Designing a minibinder against a CdiI immunity protein

Picture two tryptophans sitting one residue apart on a loop of a bacterial protein. Their side chains are large, flat and mostly apolar, and they give a binder broad surfaces to cover. The protein is a CdiI immunity protein domain-containing protein from Xanthomonadaceae, and proteins of this family protect bacteria from toxins delivered by neighboring cells. Everything said here about structure and binding came from a prediction model; none of it was measured at the bench.

Target sequence: MDHRAAILAKLASFDEPTAPLIDELRSMGWDWTGEPLLVLTAEHFLTVMDRFLSGRLTADQVEEWAENLEQREDVGFASGKEELLDEMLFFLANPSINYGITQESVSRLRQRLLEG

The tryptophans were W30 and W32. Around them lay a positive charge at R26, negative charges at E67, E70 and E73, and an apolar patch that included F90 and I97. The starting binder was a 94-residue helical protein, and it served as the first reference.

Starting binder sequence: RRRRFRRYLNRGAYYNFDEIMERIRDEFEDLKEELGIRLPEQLIDFFDEVYDRFGPPLIEAVEEGDENDFHWYFLKFIKKMDALFNVIEEIAEQ

This is the structural model for those sequences.
Amino acid sequence: MDHRAAILAKLASFDEPTAPLIDELRSMGWDWTGEPLLVLTAEHFLTVMDRFLSGRLTADQVEEWAENLEQREDVGFASGKEELLDEMLFFLANPSINYGITQESVSRLRQRLLEG
Amino acid sequence: RRRRFRRYLNRGAYYNFDEIMERIRDEFEDLKEELGIRLPEQLIDFFDEVYDRFGPPLIEAVEEGDENDFHWYFLKFIKKMDALFNVIEEIAEQ
Repeated sequence: MDHRAAILAKLASFDEPTAPLIDELRSMGWDWTGEPLLVLTAEHFLTVMDRFLSGRLTADQVEEWAENLEQREDVGFASGKEELLDEMLFFLANPSINYGITQESVSRLRQRLLEG
Repeated sequence: RRRRFRRYLNRGAYYNFDEIMERIRDEFEDLKEELGIRLPEQLIDFFDEVYDRFGPPLIEAVEEGDENDFHWYFLKFIKKMDALFNVIEEIAEQ
């Protein structure tokens, strides 16, 4: 497995400390011109949203997760959900200029994701 | 398409990011004047917070000659400015 791809997968699953992962990713540079190394899926989002709604993640942690993955050339979105997932990532990465990360807003996003 | 400032993500940015940041500030000041009270204060606060968050590490990266750190922080800065201006454009279209 490509080392960059492994780091991105760990960031997406959000199951371990992010600081060491970010340090490694920073050392690799930001340019990417190939196919995405990570494809974000509805399941990635549902896992994070469910952990937030159950109180196992804070709003700041959800924002951190989204901010680390947003607008990366090496990150794509599951076929058929690209616009929806990209919008959700934008919302979660930038809560202070959107509706914020709250029980209500996350529940609404979760419902939209399950309907799609 | 909504990546208004992505054109600044190039090798030249390392040497002139101060000028780039001033151009973006000028554009924001123009929008503030154009929109007046239609521009929510939280968007003004967001602009200031992004500059406060990313200015110092960009300066430090350049002083240390650390191009990877520079690009990491500059990319994040540009992403935040793109996000902000997209929200402002939606307000302007209403």

1. The first candidate carried Q42F/R53Y/Y73E. In the reference, binder Q42 on helix 2 grazed target S96, R53 on the same helix formed a salt bridge with E67, and Y73 on helix 3 hydrogen-bonded to R26. Computationally, the binder carrying these edits bound unfavorably compared with the reference. F42 brushed S96 and I97, Y53 held no steady contact, and E73 formed a salt bridge with R26. The lost charge pairing at E67 was a likely cost, though three edits arrived together and none could be blamed alone.

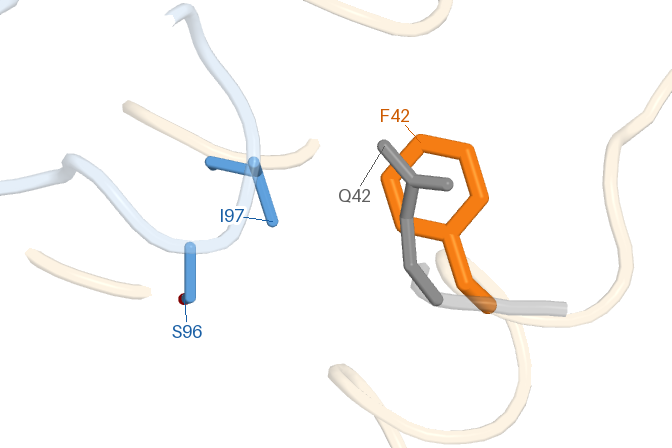
Close-up of Q42F near target residues S96 and I97, with the old side chain in gray, the new one in orange and the target's residues in blue. The close-ups each come from a single predicted structure, whose polar contacts are dashed; the text counts only contacts that most of the models share.

2. Next came N68T/D69W/A83Y, all on helix 3. The side chain of N68 had hydrogen-bonded to the backbone of S27, D69 had paired with R26, and A83 had rested on F90. The predicted change in binding was a decrease. T68 now lay against G29 and W30, W69 against I22 and R26, and Y83 against F90 and I97. The whole binder shifted, and R53 lost its salt bridge with E67. The bulk of the new aromatic side chains may have forced that shift, but the contacts did not settle it.

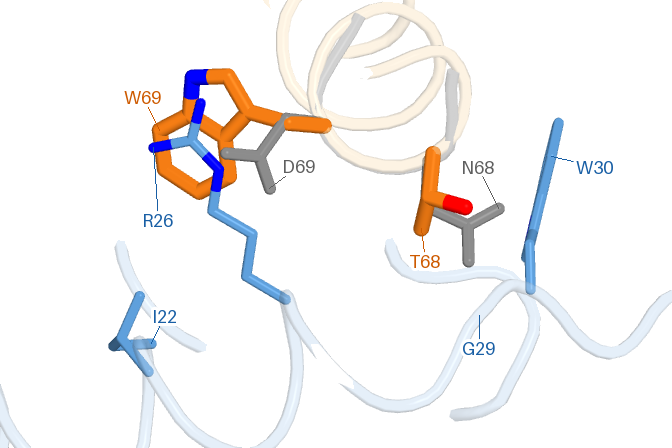
Close-up of N68T and D69W near target residues I22, R26, G29 and W30, with the old binder laid onto the new pose.

3. The third candidate carried R53M/H71Q/Y73D. The reference was still the starting design, with R53 paired to E67, H71 on helix 3 lying against W30, and Y73 hydrogen-bonded to R26. Scoring against the target placed the candidate below the reference in predicted binding. M53 held nothing steady. The binder's new Q71 stayed on W30 and hydrogen-bonded to its backbone, while D73 made a salt bridge with R26. Binder K80 also lost its contacts with A93 and N94. Uncharged methionine could not replace arginine's pairing with E67, which probably hurt, but the edits were not separated.

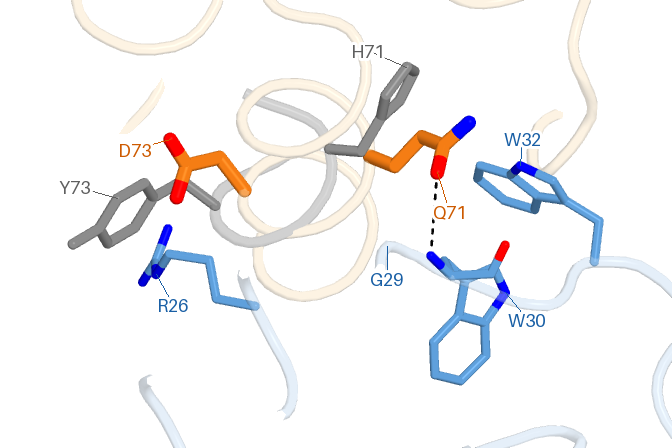
Close-up of H71Q and Y73D near target residues R26, G29, W30 and W32.

4. H71F/A83P/V87L followed, again all on helix 3. H71 had covered W30, A83 had rested on F90, and V87 had met I97. Computationally, this binder bound far less favorably than the reference. The model settled on no trustworthy placement, so there were no new contacts to read. Proline commonly disrupts a helix, which made A83P a natural suspect, though the other two edits could not be cleared.

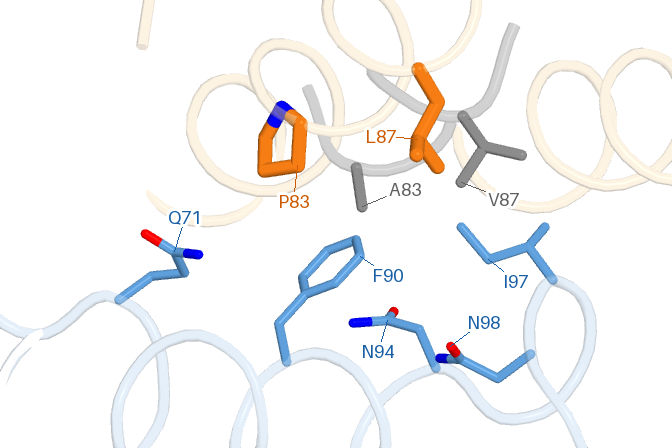
Close-up of A83P and V87L near target residues Q71, F90, N94, I97 and N98.

5. Then a single edit, K80I. Binder K80, on helix 3, had been busy: it packed against E67 and formed a salt bridge with it, and it hydrogen-bonded to N94 and to the backbone of A93. The predicted change in binding was a large decrease. The model no longer placed the binder with confidence. Isoleucine has no charge and no polar group in its side chain, so it could replace neither the salt bridge nor the hydrogen bonds. With only one edit made, the predicted loss belonged to this position.

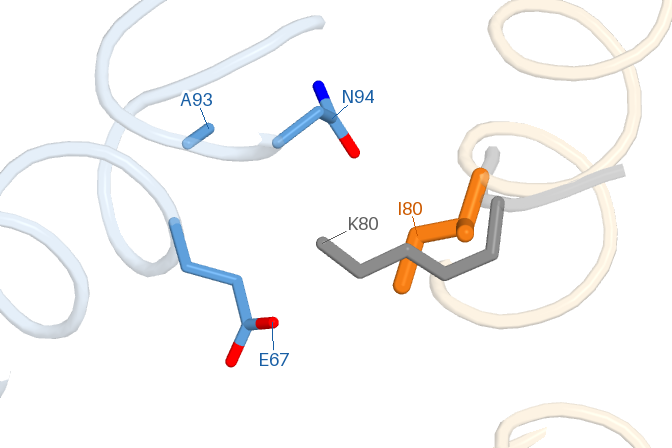
Close-up of K80I near target residues E67, A93 and N94, with the variant laid onto the earlier design's pose.

6. The next candidate carried Y73L/V87P on helix 3. Y73 had hydrogen-bonded to R26, and V87 had met I97. Scoring placed the candidate far below the reference in predicted binding. Neither L73 nor P87 held a steady contact. Nearby, W72 reached W30 and R72 but let go of I22, and N68 moved its hydrogen bond from the backbone of S27 to that of R26. A proline inside the helix may have upset the packing, but leucine had also removed a polar partner for R26.

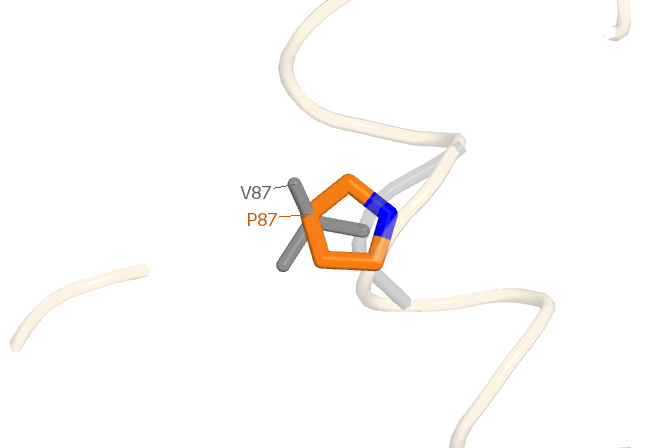
Close-up of V87P, where no target residue is close enough to be drawn.

7. F46D/K80R came next. F46, on helix 2, had packed against I97, and K80 had held E67, A93 and N94. Computationally, the binder carrying both edits bound far less favorably than the reference, and again no reliable pose emerged. Aspartate put a charge where a ring had met an apolar side chain, which was a plausible cause. Arginine kept lysine's positive charge, and its own share of the loss stayed unknown.

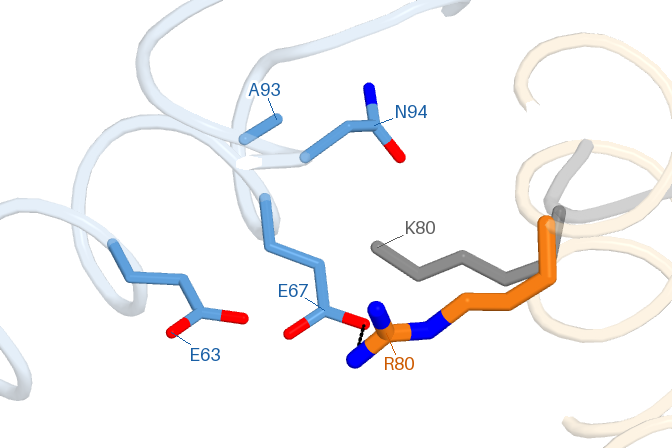
Close-up of K80R near target residues E63, E67, A93 and N94.

8. The eighth candidate carried R11P/K32I/D66N. R11 and K32 sat on helix 1 and D66 in a loop, and none had a steady contact with the target. The predicted change in binding was an increase, so all three edits were carried into a new reference. P11 now packed against W32, while I32 and N66 still touched nothing steadily. Proline's compact, apolar side chain probably suited the tryptophan better than a charged one. What the other two edits contributed could not be read from the contacts.

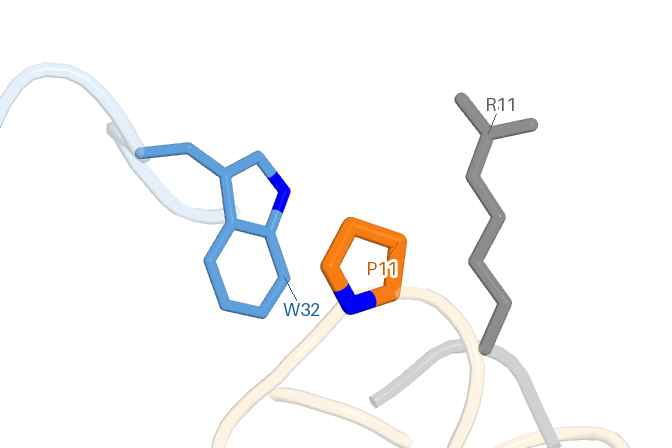
Close-up of R11P near target residue W32.

9. On that new reference came Q42R/K79H. The side chain of Q42 had hydrogen-bonded to the backbone of S96. K79, on helix 3, had done the same to the backbones of E67 and E70 while packing on E70 and Q71. Scoring placed the candidate above the reference in predicted binding, and both edits were kept. R42 merely grazed S96 and I97. H79 packed on Q71 and hydrogen-bonded to its backbone, and the binder's own backbone at 79 bonded to Q71 as well. K76 gave up its salt bridge with E67 for a hydrogen bond to that residue's backbone. Contacts were both won and lost, so they did not explain the gain.

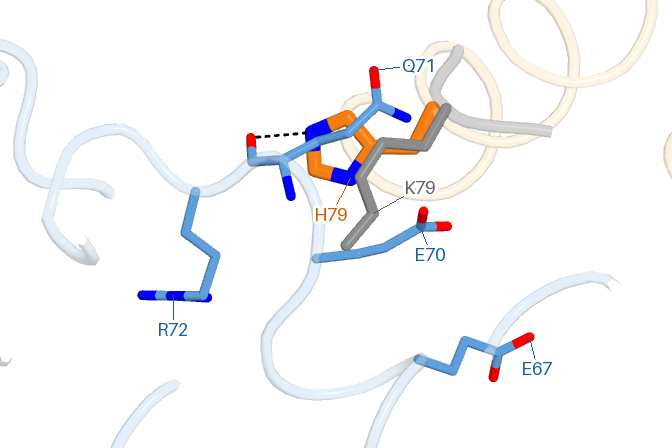
Close-up of K79H near target residues E67, E70, Q71 and R72.

10. R1K/F46Y/L75D was tried next. R1, in the leading loop, had lain on F90, F46 on I97, and L75 of helix 3 on W30. Computationally, this binder bound unfavorably compared with the reference. All three new side chains met the same target residues as before, but the backbone hydrogen bond from H79 to Q71 was gone. Aspartate's charge was probably a poor match for the face of W30, though the edits were not tested apart.

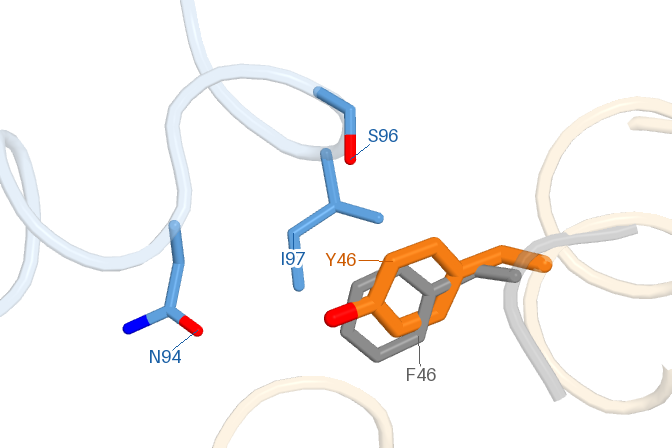
Close-up of F46Y near target residues N94, S96 and I97.

11. Then came R3K/L9V/K80E. R3 had packed on Q71, L9 had grazed W32, and K80 had kept its contacts with E67, A93 and N94. The predicted change in binding was a large decrease. K3 held nothing steady, and V9 packed on W32. E80 sat close to E67, and R53 lost its salt bridge with that same residue. Two negative charges side by side should repel, which was the likeliest reason, although three edits had changed at once.

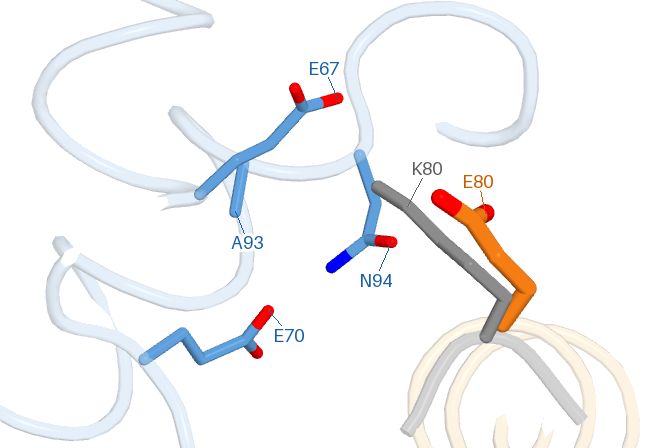
Close-up of K80E near target residues E67, E70, A93 and N94.

12. The twelfth candidate carried L43Q/R53S, both on helix 2. L43 had packed on I97, and R53 had paired with E67. Scoring placed the candidate below the reference in predicted binding. The side chain of Q43 hydrogen-bonded to the backbone of I97, while S53 reached nothing steadily. Serine, short and uncharged, could not restore the salt bridge, but the share owed to each edit stayed open.

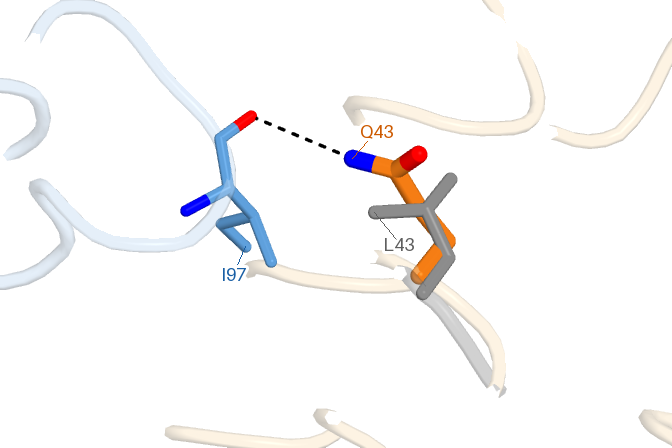
Close-up of L43Q near target residue I97.

13. R53E/D82R/A83Q followed. R53 had paired with E67, D82 of helix 3 had grazed Q71, and A83 had rested on F90. Computationally, the binder carrying these edits bound far less favorably than the reference. R82 hydrogen-bonded to Q71, and Q83 packed on Q71 and F90, yet E53 held nothing and K80 lost part of its grip, including the bond to the backbone of A93. Reversing the charge that had faced E67 probably hurt, but this candidate could not isolate it.

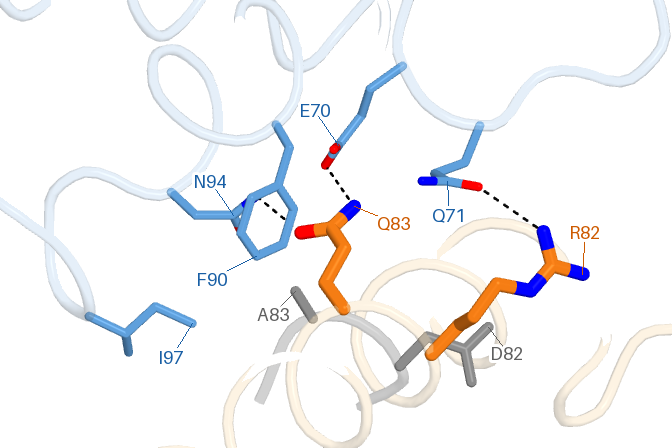
Close-up of A83Q and D82R near target residues E70, Q71, F90, N94 and I97.

14. Another single edit came next: L75A, on helix 3, where leucine had lain against W30. The predicted change in binding was an increase, and A75 joined the reference. Alanine still touched W30, and now W72 and H79 packed on that tryptophan too, although the side chain of H79 lost its hydrogen bond to the backbone of Q71. The smaller side chain may have made room for its two aromatic neighbors.

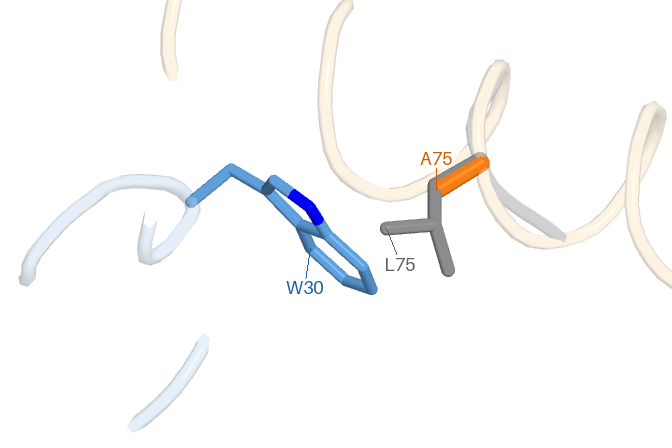
Close-up of L75A near target residue W30.

15. N68Q was tested alone on this newer reference. The side chain of N68 had hydrogen-bonded to the backbone of S27 and packed on G29. Scoring placed the candidate level with the reference in predicted binding, and the reference stayed as it was. Q68 made the same two contacts. Glutamine carries the same amide group on a slightly longer side chain, which probably explained the tie.

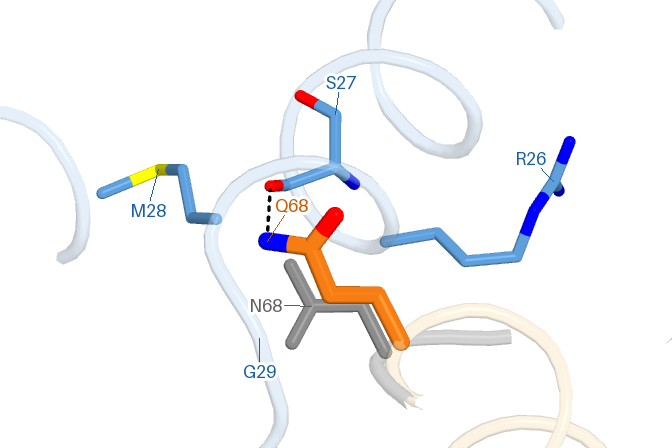
Close-up of N68Q near target residues R26, S27, M28 and G29.

16. D69N was also made alone. D69, on helix 3, had formed a salt bridge with R26. Computationally, this binder bound comparably to the reference, which was retained. N69 hydrogen-bonded to R26 and packed against it. A polar side chain apparently sufficed here, even without the negative charge.

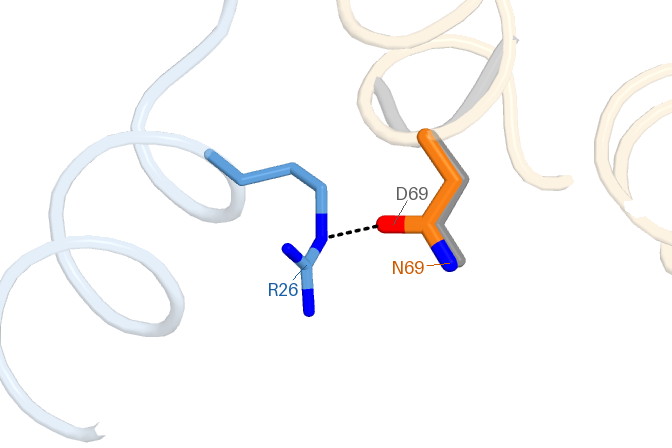
Close-up of D69N near target residue R26.

17. N10T altered the loop just before helix 1, where N10 had only grazed W32. The predicted change in binding was essentially none, and the edit was not carried forward. T10 grazed W32 in the same way. With so slight a contact before and after, little change was to be expected.

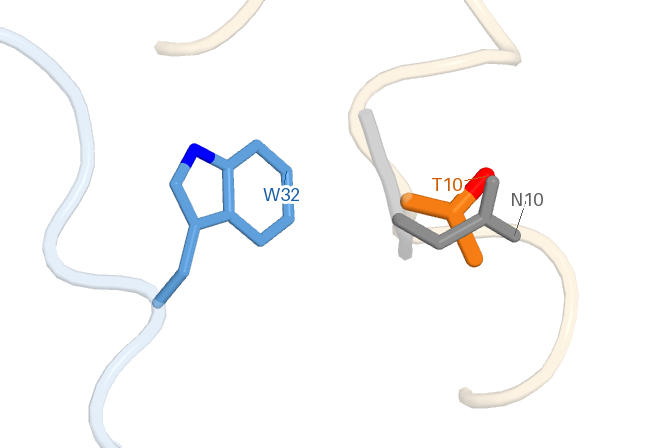
Close-up of N10T near target residue W32.

18. The next candidate carried R3I/H79V/N86H. R3 had paired with E73. H79 had packed on W30 and Q71, with its backbone hydrogen-bonded to Q71, and N86 of helix 3 had touched nothing steadily. Scoring placed the candidate level with the reference in predicted binding, so the reference stood. I3 lost its partner, V79 packed on E70 and Q71, and H86 found F90. Binder R2 stepped in, pairing with D86, packing on F90 and bonding through its backbone to Q71. These gains may have offset the losses.

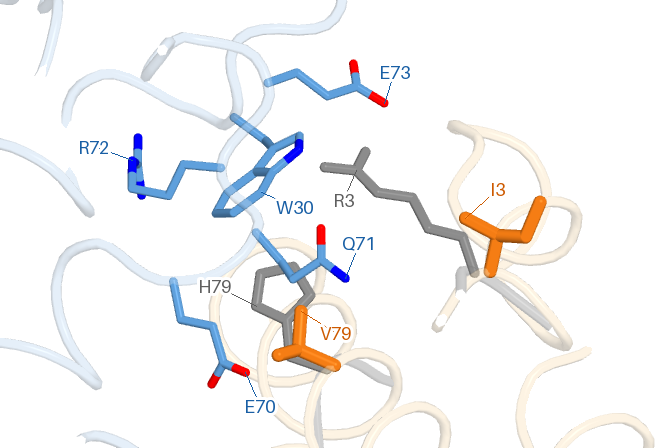
Close-up of H79V and R3I near target residues W30, E70, Q71, R72 and E73.

19. Last came R6E/P11A. R6, in the leading loop, had formed a salt bridge with E73, and P11 had packed on W32. Computationally, the binder carrying both edits bound unfavorably compared with the reference. E6 sat near E73 with the same charge, A11 lost its hold on W32, and the backbone hydrogen bond from H79 to Q71 disappeared. Repulsion at E73 was a likely contributor, but the loss at W32 arrived with it.

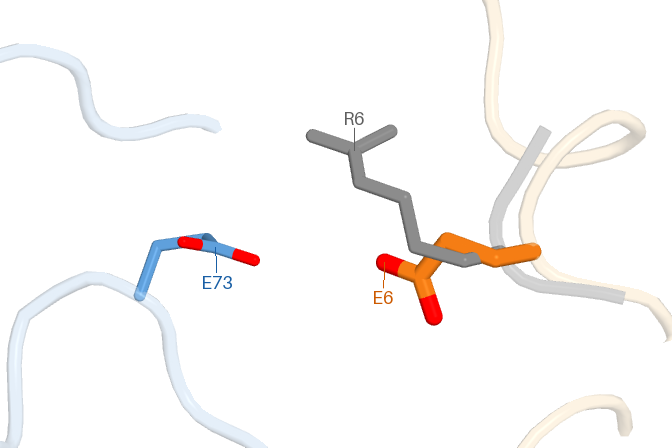
Close-up of R6E near target residue E73.

The best design overall was therefore the reference set by L75A. It carried R11P/K32I/D66N/Q42R/K79H/L75A, and its predicted binding was far better than that of the starting binder.

Final binder sequence: RRRRFRRYLNPGAYYNFDEIMERIRDEFEDLIEELGIRLPERLIDFFDEVYDRFGPPLIEAVEEGNENDFHWYFAKFIHKMDALFNVIEEIAEQ

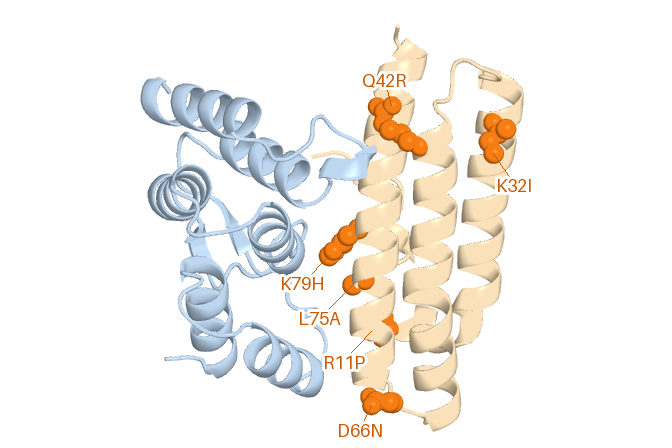
The whole final complex, with the target in pale blue, the binder in pale orange and the side chains that differ from the start shown as orange spheres.

So what did this target want, as far as the predictions went? Above all, they favored lysine at binder position 80, facing E67, A93 and N94. Isoleucine alone brought a large predicted loss, and candidates with arginine or glutamate there also fell far, though with other edits aboard. They favored arginine at 53 too: tyrosine, methionine, serine and glutamate all lost the salt bridge with E67, always in losing company. In the leading loop, positive charge suited E73, and R6 was the safer one to keep, because R3 could be replaced when R2 took up new contacts.

Around the tryptophans, the predictions favored a small apolar residue at 75, leaving W30 open to W72 and H79, and proline at 11 against W32. Near R26, position 69 accepted aspartate or asparagine, and position 68 accepted asparagine or glutamine. At 73, every replacement for tyrosine sat in a losing candidate, even those that paired with R26.

Toward F90 and I97, the predictions favored keeping L43, F46, A83 and V87, though no edit there was tested alone. The things to avoid were negative charge facing E67 or E73, a charged side chain against W30 and, more tentatively, proline within helix 3.